The target was a DUF1670 domain-containing protein from Bacillota.

Target sequence: MNQVFRKHGAPGLYHDIGPSISHKAWIVSIYLEYKTYSEIARTTRHSTTSIKRYIMDFARVVLCIQKGLSLTETAHIAGISERLAREYAGLYLRYNTPEHAERLQDLITKASRNVAGQEQKGGLAVS

Starting binder sequence: SEEERVFDRMRNLINKIKRAIERGGFTEEEYQETMSYFLSEAEDVGRRFAKFRGKAAVEALRLYVEIEELMGEFERKYLASQ

Folding the sequences together gives this model.
Amino acid sequence: MNQVFRKHGAPGLYHDIGPSISHKAWIVSIYLEYKTYSEIARTTRHSTTSIKRYIMDFARVVLCIQKGLSLTETAHIAGISERLAREYAGLYLRYNTPEHAERLQDLITKASRNVAGQEQKGGLAVS
Amino acid sequence: SEEERVFDRMRNLINKIKRAIERGGFTEEEYQETMSYFLSEAEDVGRRFAKFRGKAAVEALRLYVEIEELMGEFERKYLASQ
Repeated sequence: MNQVFRKHGAPGLYHDIGPSISHKAWIVSIYLEYKTYSEIARTTRHSTTSIKRYIMDFARVVLCIQKGLSLTETAHIAGISERLAREYAGLYLRYNTPEHAERLQDLITKASRNVAGQEQKGGLAVS
Repeated sequence: SEEERVFDRMRNLINKIKRAIERGGFTEEEYQETMSYFLSEAEDVGRRFAKFRGKAAVEALRLYVEIEELMGEFERKYLASQ
């Protein structure tokens, strides 16, 4: 994987503007390269709980894009910023290859189950 | 259409970044000004295509991924030259 997490060159910037991707997108990219949660946790110094959350958010973005939703709608549904949704959608397009198909399909399947579960919970709350 | 105008802006940006990579030899000031322009343009087109749906959204995302990769290449080339 190329260097994807670095400070942008402008002095005094305190946000993720630039060609580098966010730390969350970096973590997801490592997972897409068939690394284990343990390997990712060691490499990125993040907990497995956080890593699983980022990966699930990514999977939700992929599901929304596959359904033809806009990034604005996708970000709202996934509960993340529009910029992070754009980064995750970009990763999907980059990794939507035969070489990564198995891991991507597993994530898509998990996201489909989670969306169905959320709709059921929402419906129960309305009644 | 707005979609075609945004696609044209993205393709023009891609060409500008490619030319910057080919040129090389940027001073720090030139690099900062040029990359700031690329980042601003990329962010603006990103906001504009955020409401696209379906195939248009996917095409915009493909162009955006190329922009990000090219900006990354431009930065790497600049840093290697320092």

All structures and outcomes here were computed, so each verdict reflects a predicted interface and not a measured affinity.

## Variant 1: Leu39 and Glu43

The first variant put isoleucine in place of Leu39 and aspartate in place of Glu43, both in the binder's second helix, and was predicted to boost binding. Leu39 had rested against the target's Gly18 and Pro19, whereas isoleucine made no lasting contact. Glu43 had formed a salt bridge with target Arg86, and the shorter aspartate engaged Arg83 as well. Elsewhere, binder Arg76 no longer sat near the like-charged target Arg6. Better charge pairing may have outweighed the lost packing, although neither swap was tested alone. This design became the current lead.

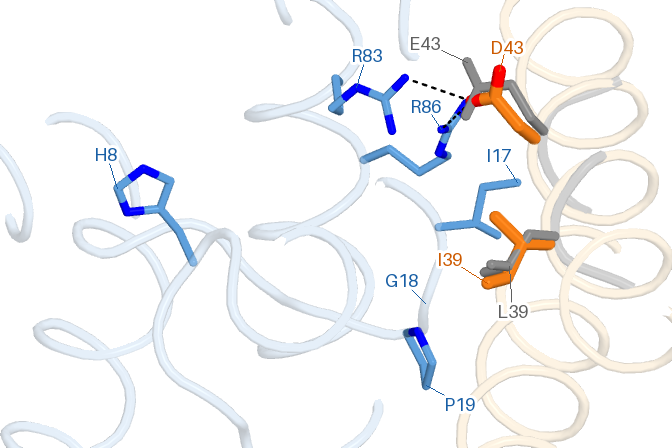
Isoleucine in place of Leu39 and aspartate in place of Glu43, with old side chains in gray, new ones in orange, and target residues including Gly18, Pro19, Arg83 and Arg86 in blue. Here and below, any dashes link polar atoms that lie close in one sampled model; a bond that most other predictions lack is treated as absent in the text.

## Variant 2: Ile39 and Asp43

With histidine in place of Ile39 and glutamate in place of Asp43, the modelled interaction stayed about the same. Histidine only grazed target Ser20, while glutamate paired with target Arg83 and Arg86 just as aspartate had. Either acid could evidently reach these arginines, suggesting that charge mattered more here than length. The current lead was retained.

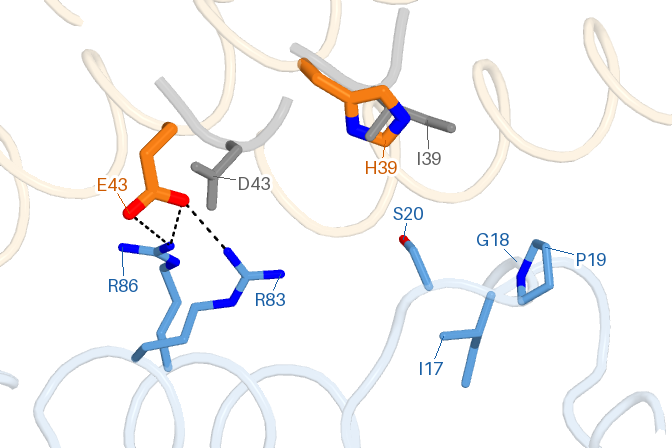
Histidine in place of Ile39 and glutamate in place of Asp43, shown with target Pro19, Ser20, Arg83 and Arg86.

## Variant 3: Ala57 and Glu68

Leucine in place of Ala57 and glutamine in place of Glu68, both in the binder's third helix, were expected to enhance affinity. The small alanine had made no consistent contact, but leucine reached the target's Ser70 and Leu71, and the binder settled into a shifted position. Residue 68 remained marginal, trading a faint contact with target Arg94 for one with Pro19. The added nonpolar packing at 57 was the likelier explanation, though the swaps were not separated. Both were carried forward into the current lead.

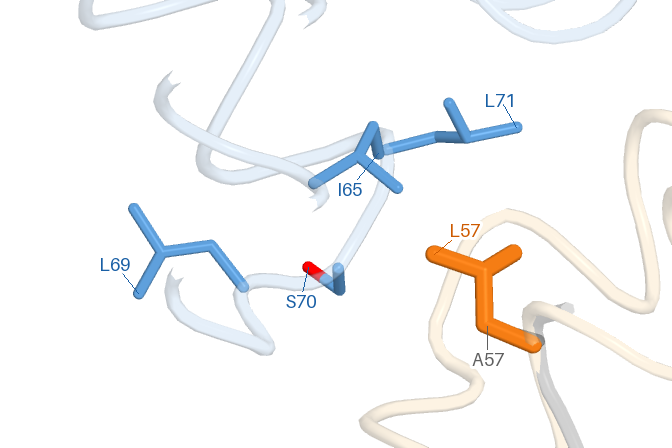
Leucine in place of Ala57, with target Ile65, Leu69, Ser70 and Leu71.

## Variant 4: Asp43 and Ala50

The second helix received leucine in place of Asp43 and valine in place of Ala50, and the modelled interaction got weaker. Uncharged leucine gave up the salt bridges to target Arg83 and Arg86. Valine preserved alanine's backbone hydrogen bonds to target Leu71 and Thr72 and its contact with Glu82, and added packing against Leu71.

The binder also moved: its Gly46 gained a backbone hydrogen bond to target Arg86 and its Val65 met target Arg94, while its Met35 left target Pro19. The new contacts probably could not repay the loss of the acid, although valine's bulk may also have contributed. Neither swap was kept.

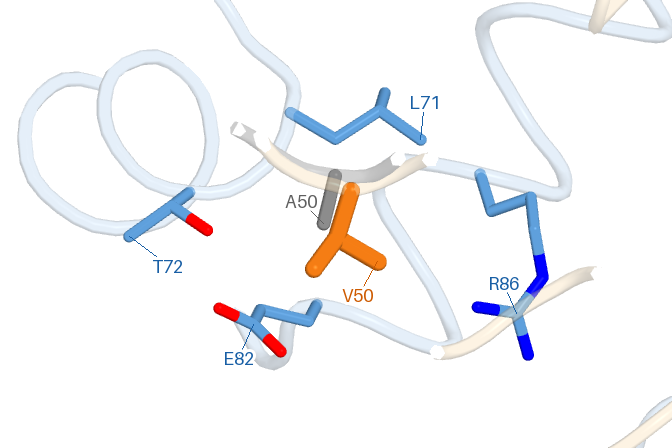
Valine in place of Ala50, with target Leu71, Thr72, Glu82 and Arg86.

## Variant 5: Lys51 and Leu61

Glutamine in place of Lys51, in a binder loop, together with alanine in place of Leu61, in the third helix, was predicted to diminish binding severely. The binder could no longer be placed reliably on the target, so no new contacts could be described. Lys51 had only brushed target Ser70 and Thr72, whereas Leu61 had nestled against Ala89 and Leu93. Removing most of the side chain that covered this hydrophobic patch was the more plausible cause. The variant was dropped.

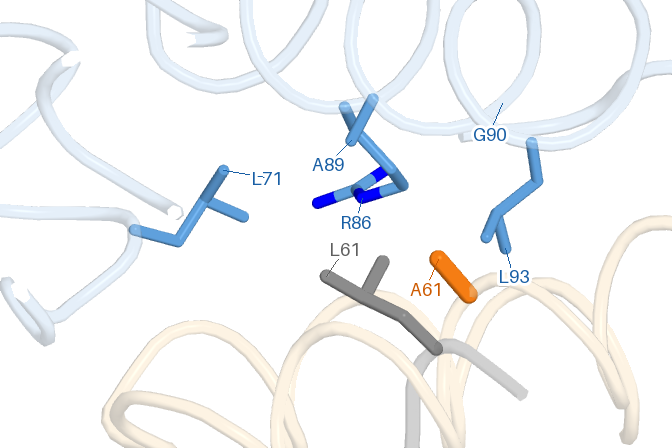
Alanine in place of Leu61, with target residues including Ala89, Gly90 and Leu93.

## Variant 6: Arg53 and Glu75

Lysine in place of Arg53, in the same loop, and lysine in place of Glu75, in the third helix, were predicted to be tolerated. Like arginine, Lys53 lay against target Ser70 and formed a salt bridge with Glu73. Position 75 lost its hydrogen bond to target His15 and made only slight contact with Asp16. That bond seemed dispensable, since even a charge reversal made little difference. The current lead stood.

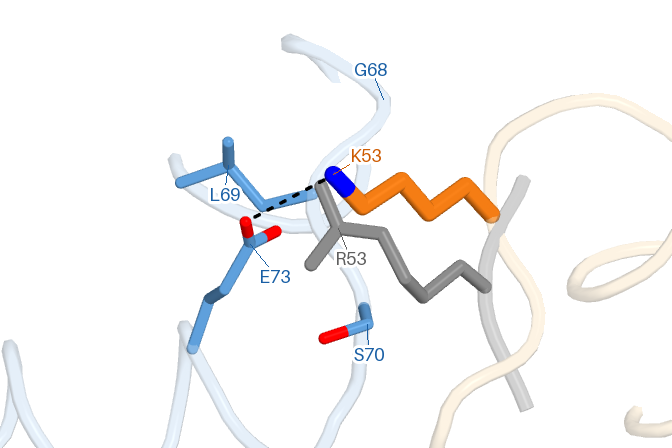
Lysine in place of Arg53, with target Gly68, Leu69, Ser70 and Glu73.

## Variant 7: Ala50 and Arg53

This variant carried serine in place of Ala50 and histidine in place of Arg53, and was expected to reduce affinity. Serine held the backbone bonds to target Leu71 and Thr72 and added hydrogen bonds to Glu82 and Arg86, while binder Gly46 also bonded to that arginine. Histidine lay against target Leu69 and Ser70 but offered Glu73 a hydrogen bond instead of a salt bridge. Histidine is mostly neutral, so lost charge attraction may explain the decline, as might the cost of shielding serine's hydroxyl from water. Both swaps were set aside.

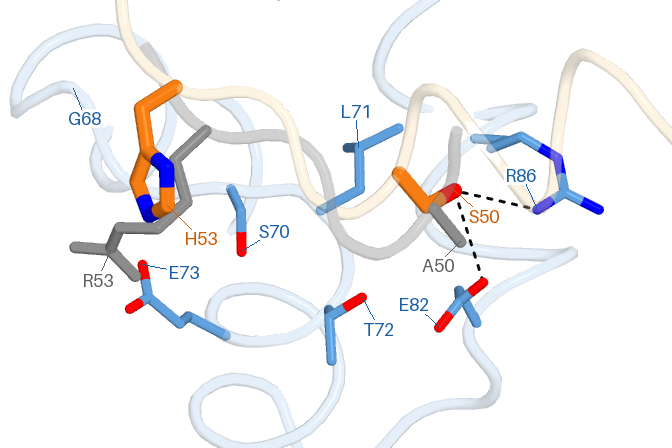
Serine in place of Ala50 and histidine in place of Arg53, with target Ser70, Leu71, Thr72, Glu73, Glu82 and Arg86.

## Variant 8: Ser36 and Arg53

Glutamate in place of Ser36, in the second helix, combined with lysine in place of Arg53, left the expected affinity essentially unchanged. Serine's contact with target Met1 disappeared, apparently at little cost. Lysine again preserved the packing with target Ser70 and the salt bridge to Glu73, supporting the idea that either long, positive side chain would serve. The current lead did not change.

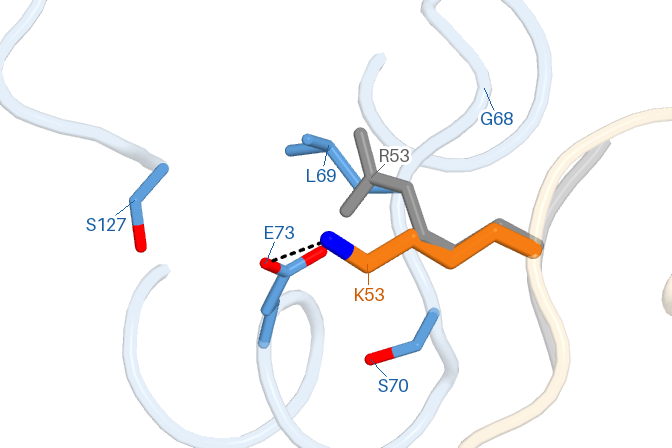
Lysine in place of Arg53, shown with target residues including Ser70 and Glu73.

## Variant 9: Gln32 and Glu75

Next came glutamate in place of Gln32, in the second helix, and glutamine in place of Glu75, a pair predicted to be neutral. Residue 32 lost a faint contact with target Met1. Gln75 hydrogen-bonded to target Tyr14 instead of His15 and also leaned against that tyrosine, while binder Arg76 came to rest on target His15. One set of contacts appeared to substitute for another, and neither swap was adopted.

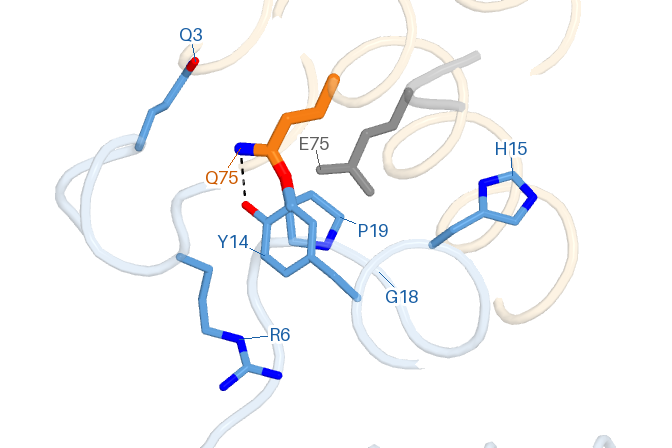
Glutamine in place of Glu75, with target residues including Tyr14 and His15.

## Variant 10: Glu33 and Glu75

Alanine in place of Glu33, in the second helix, and isoleucine in place of Glu75 were predicted to be damaging. Glu33 had only skimmed target Met1, and alanine found no stable partner. Isoleucine exchanged the hydrogen bond to target His15 for nonpolar contact with Phe5 and Pro19. These contacts did not clearly explain the decline, since the His15 bond had been lost harmlessly before. The current lead was kept.

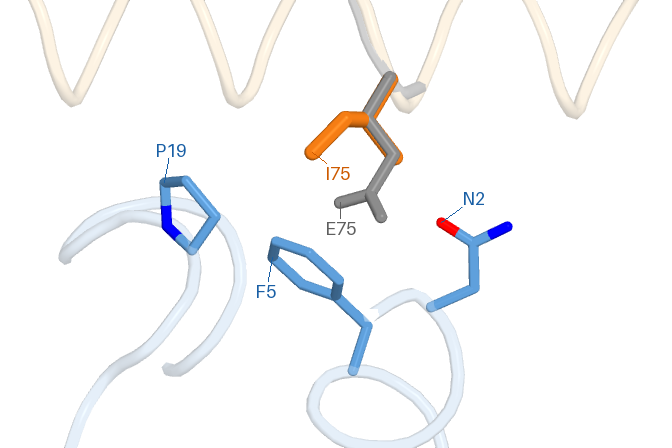
Isoleucine in place of Glu75, with target Asn2, Phe5 and Pro19 and the earlier binder superimposed on the new pose.

## Variant 11: Tyr64 and Glu75

With methionine in place of Tyr64 and lysine in place of Glu75, both in the third helix, the modelled interaction weakened. Tyrosine had both packed against and hydrogen-bonded to target Arg86. Methionine, lacking the ring and hydroxyl, made no persistent contact, and the binder shifted. Lys75 lay against target Asp16 instead of bonding to His15. Because that lysine had been tolerated in variant 6, the missing tyrosine was the likelier cause. The swaps were discarded.

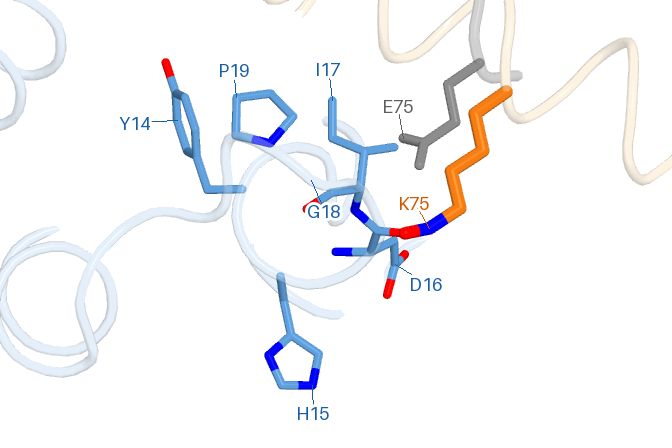
Lysine in place of Glu75, with the target stretch from Tyr14 to Pro19.

## Variant 12: Ala50 and Glu75

Glycine in place of Ala50 and threonine in place of Glu75 were predicted to diminish binding. Glycine maintained the backbone bonds to target Leu71 and Thr72 but had no methyl group to set against Glu82. Threonine lost the bond to target His15 without finding a replacement, while binder Gly46 gained a backbone bond to target Arg86. Lost packing and glycine's tendency to loosen helices offered one explanation, though threonine could have shared the blame. The current lead remained.

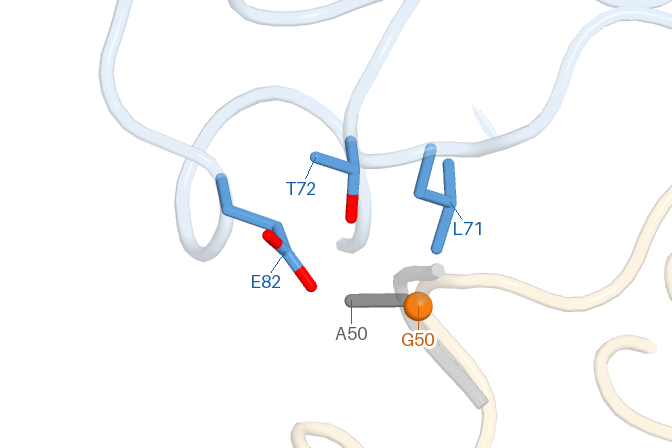
Glycine in place of Ala50, with target Leu71, Thr72 and Glu82.

## Variant 13: Asp43 and Ala50

Pairing lysine in place of Asp43 with glycine in place of Ala50 was expected to reduce affinity. Lysine made no regular contact, as might be expected of a positive side chain where an acid had paired with target Arg83 and Arg86. Glycine again kept its backbone bonds and lost touch with target Glu82. Binder Met35 parted from target Pro19, and binder Tyr64 lost its hydrogen bond to target Arg86, although the binder's Gly46 gained one. Either swap could have hurt, and neither was carried forward.

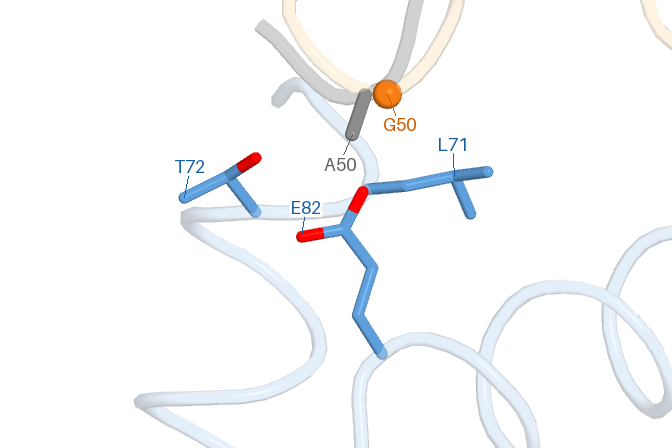
Target Leu71, Thr72 and Glu82, shown with glycine in place of the binder's Ala50.

## Variant 14: Met35 and Leu61

Aspartate in place of Met35, in the second helix, and alanine in place of Leu61 were predicted to be highly damaging. No trustworthy arrangement of the complex emerged. In the current lead, Met35 covered target Pro19 and Leu61 covered target Ala89 and Leu93, so both swaps removed hydrophobic packing. The resemblance to variant 5 pointed to Leu61 as an anchor, although it was never changed alone. This variant was also dropped.

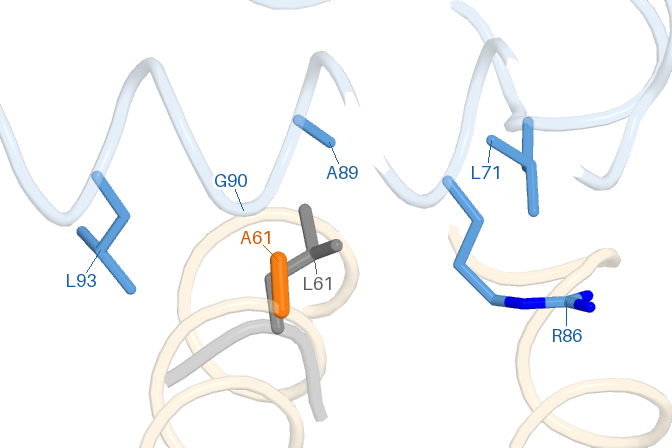
Alanine in place of Leu61, with target Leu71, Arg86, Ala89, Gly90 and Leu93.

## Variant 15: Ile39 and Asp43

Arginine in place of Ile39 and glutamate in place of Asp43 made no appreciable difference to predicted binding. Isoleucine had lightly brushed target Val4 and Ser20, and arginine was equally peripheral beside Pro19. Glutamate preserved the salt bridges to target Arg83 and Arg86. Binder Met35 lost its contact with target Pro19 without evident penalty, hinting that this packing was secondary. The current lead stayed in place.

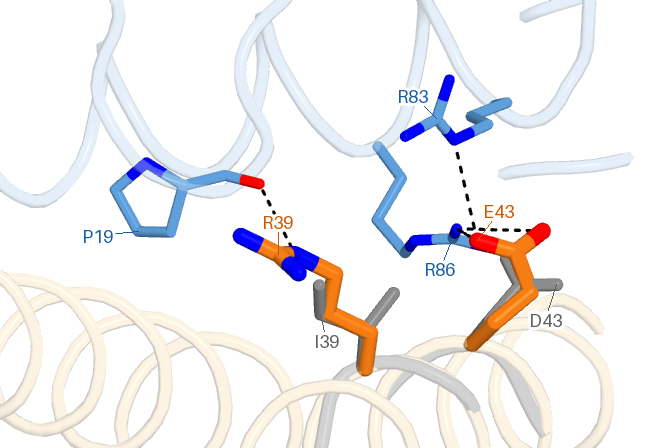
Arginine in place of Ile39 and glutamate in place of Asp43, with target Pro19, Arg83 and Arg86 and the earlier binder overlaid on the new pose.

## Variant 16: Glu33 and Arg62

Given leucine in place of Glu33 and, in the third helix, tryptophan in place of Arg62, the modelled interaction got much weaker. Residue 33 lost its glancing contact with target Met1. Tryptophan pressed against target Leu93, which arginine had scarcely reached, and the binder changed position. The contacts alone did not explain so large a drop. The bulky ring may have displaced the binder, or Glu33 may have mattered indirectly, since both variants lacking it fared worse. Neither swap was retained.

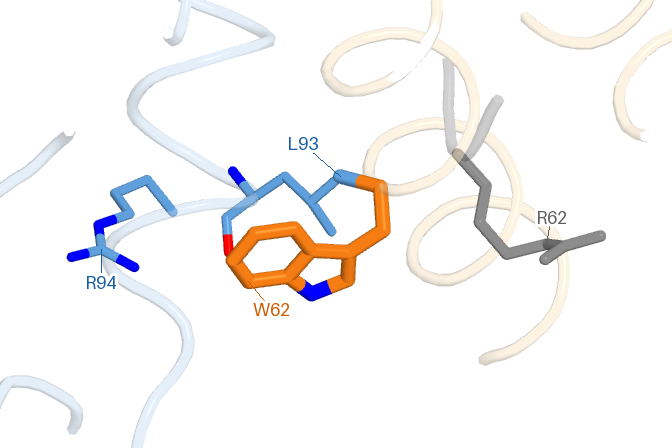
Tryptophan in place of Arg62, with target Leu93 and Arg94.

## Variant 17: Ile39 and Leu57

Valine in place of Ile39 and isoleucine in place of Leu57 were predicted to be tolerated, with no clear gain. Valine gave up the faint contacts with target Val4 and Ser20. Ile57 still met target Leu71 but no longer Ser70, while binder Leu61 picked up target Ile65. A similarly sized hydrophobic side chain thus seemed sufficient at 57. The current lead was unchanged.

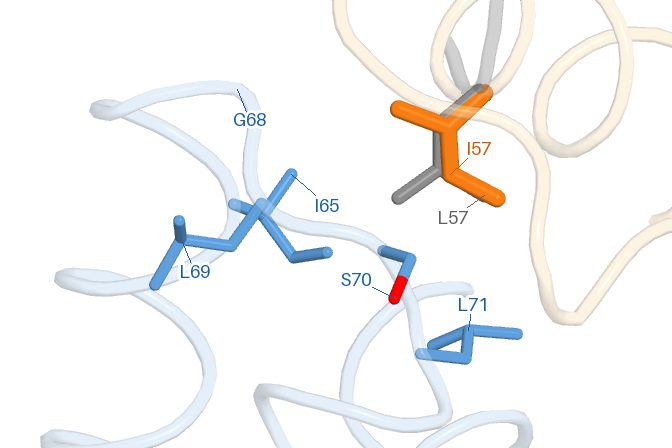
Isoleucine in place of Leu57, with target residues including Ile65, Ser70 and Leu71.

## The final design

The best design overall was variant 3, which was expected to enhance affinity greatly over the start. It carried isoleucine in place of Leu39, aspartate in place of Glu43, leucine in place of Ala57 and glutamine in place of Glu68.

Final binder sequence: SEEERVFDRMRNLINKIKRAIERGGFTEEEYQETMSYFISEADDVGRRFAKFRGKALVEALRLYVEIQELMGEFERKYLASQ

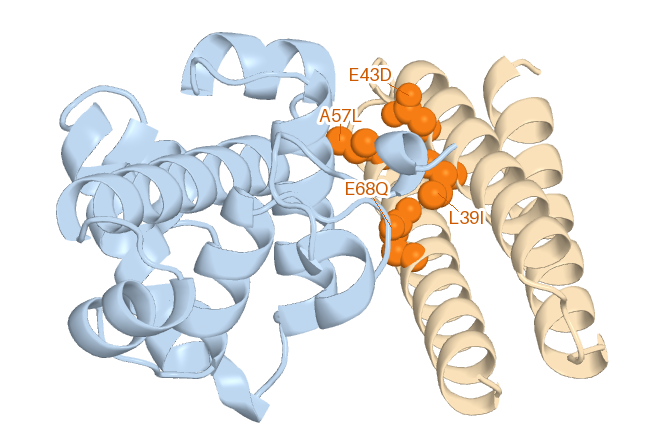
The whole final complex, with the target in pale blue, the binder in pale orange and the side chains that differ from the start as orange spheres.

## What the predictions favored

The predictions favored a hydrophobic face on the binder's third helix: leucine at 61 against target Ala89 and Leu93, and leucine or isoleucine at 57 against target Leu71. Around it, they preferred aspartate or glutamate at 43 for target Arg83 and Arg86, tyrosine at 64 for target Arg86, and arginine or lysine at 53 for target Glu73.

Alanine was the preferred residue at binder position 50, where the backbone bonded to target Leu71 and Thr72. Variants with glycine, serine or valine there all fared worse, though each carried another swap. Binder Phe49, Gly54, Val65 and Met71 also contacted the target but were never varied. Positions 32, 36 and 39 were more forgiving, and 75 accepted lysine or glutamine.

With the caution that swaps always came in pairs, the predictions argued most strongly against shrinking Leu61 or combining tryptophan at 62 with leucine at 33. They also disfavored losing the acid at 43, the positive charge at 53 or the tyrosine at 64. Extra contacts elsewhere did not make up for those losses in predicted binding.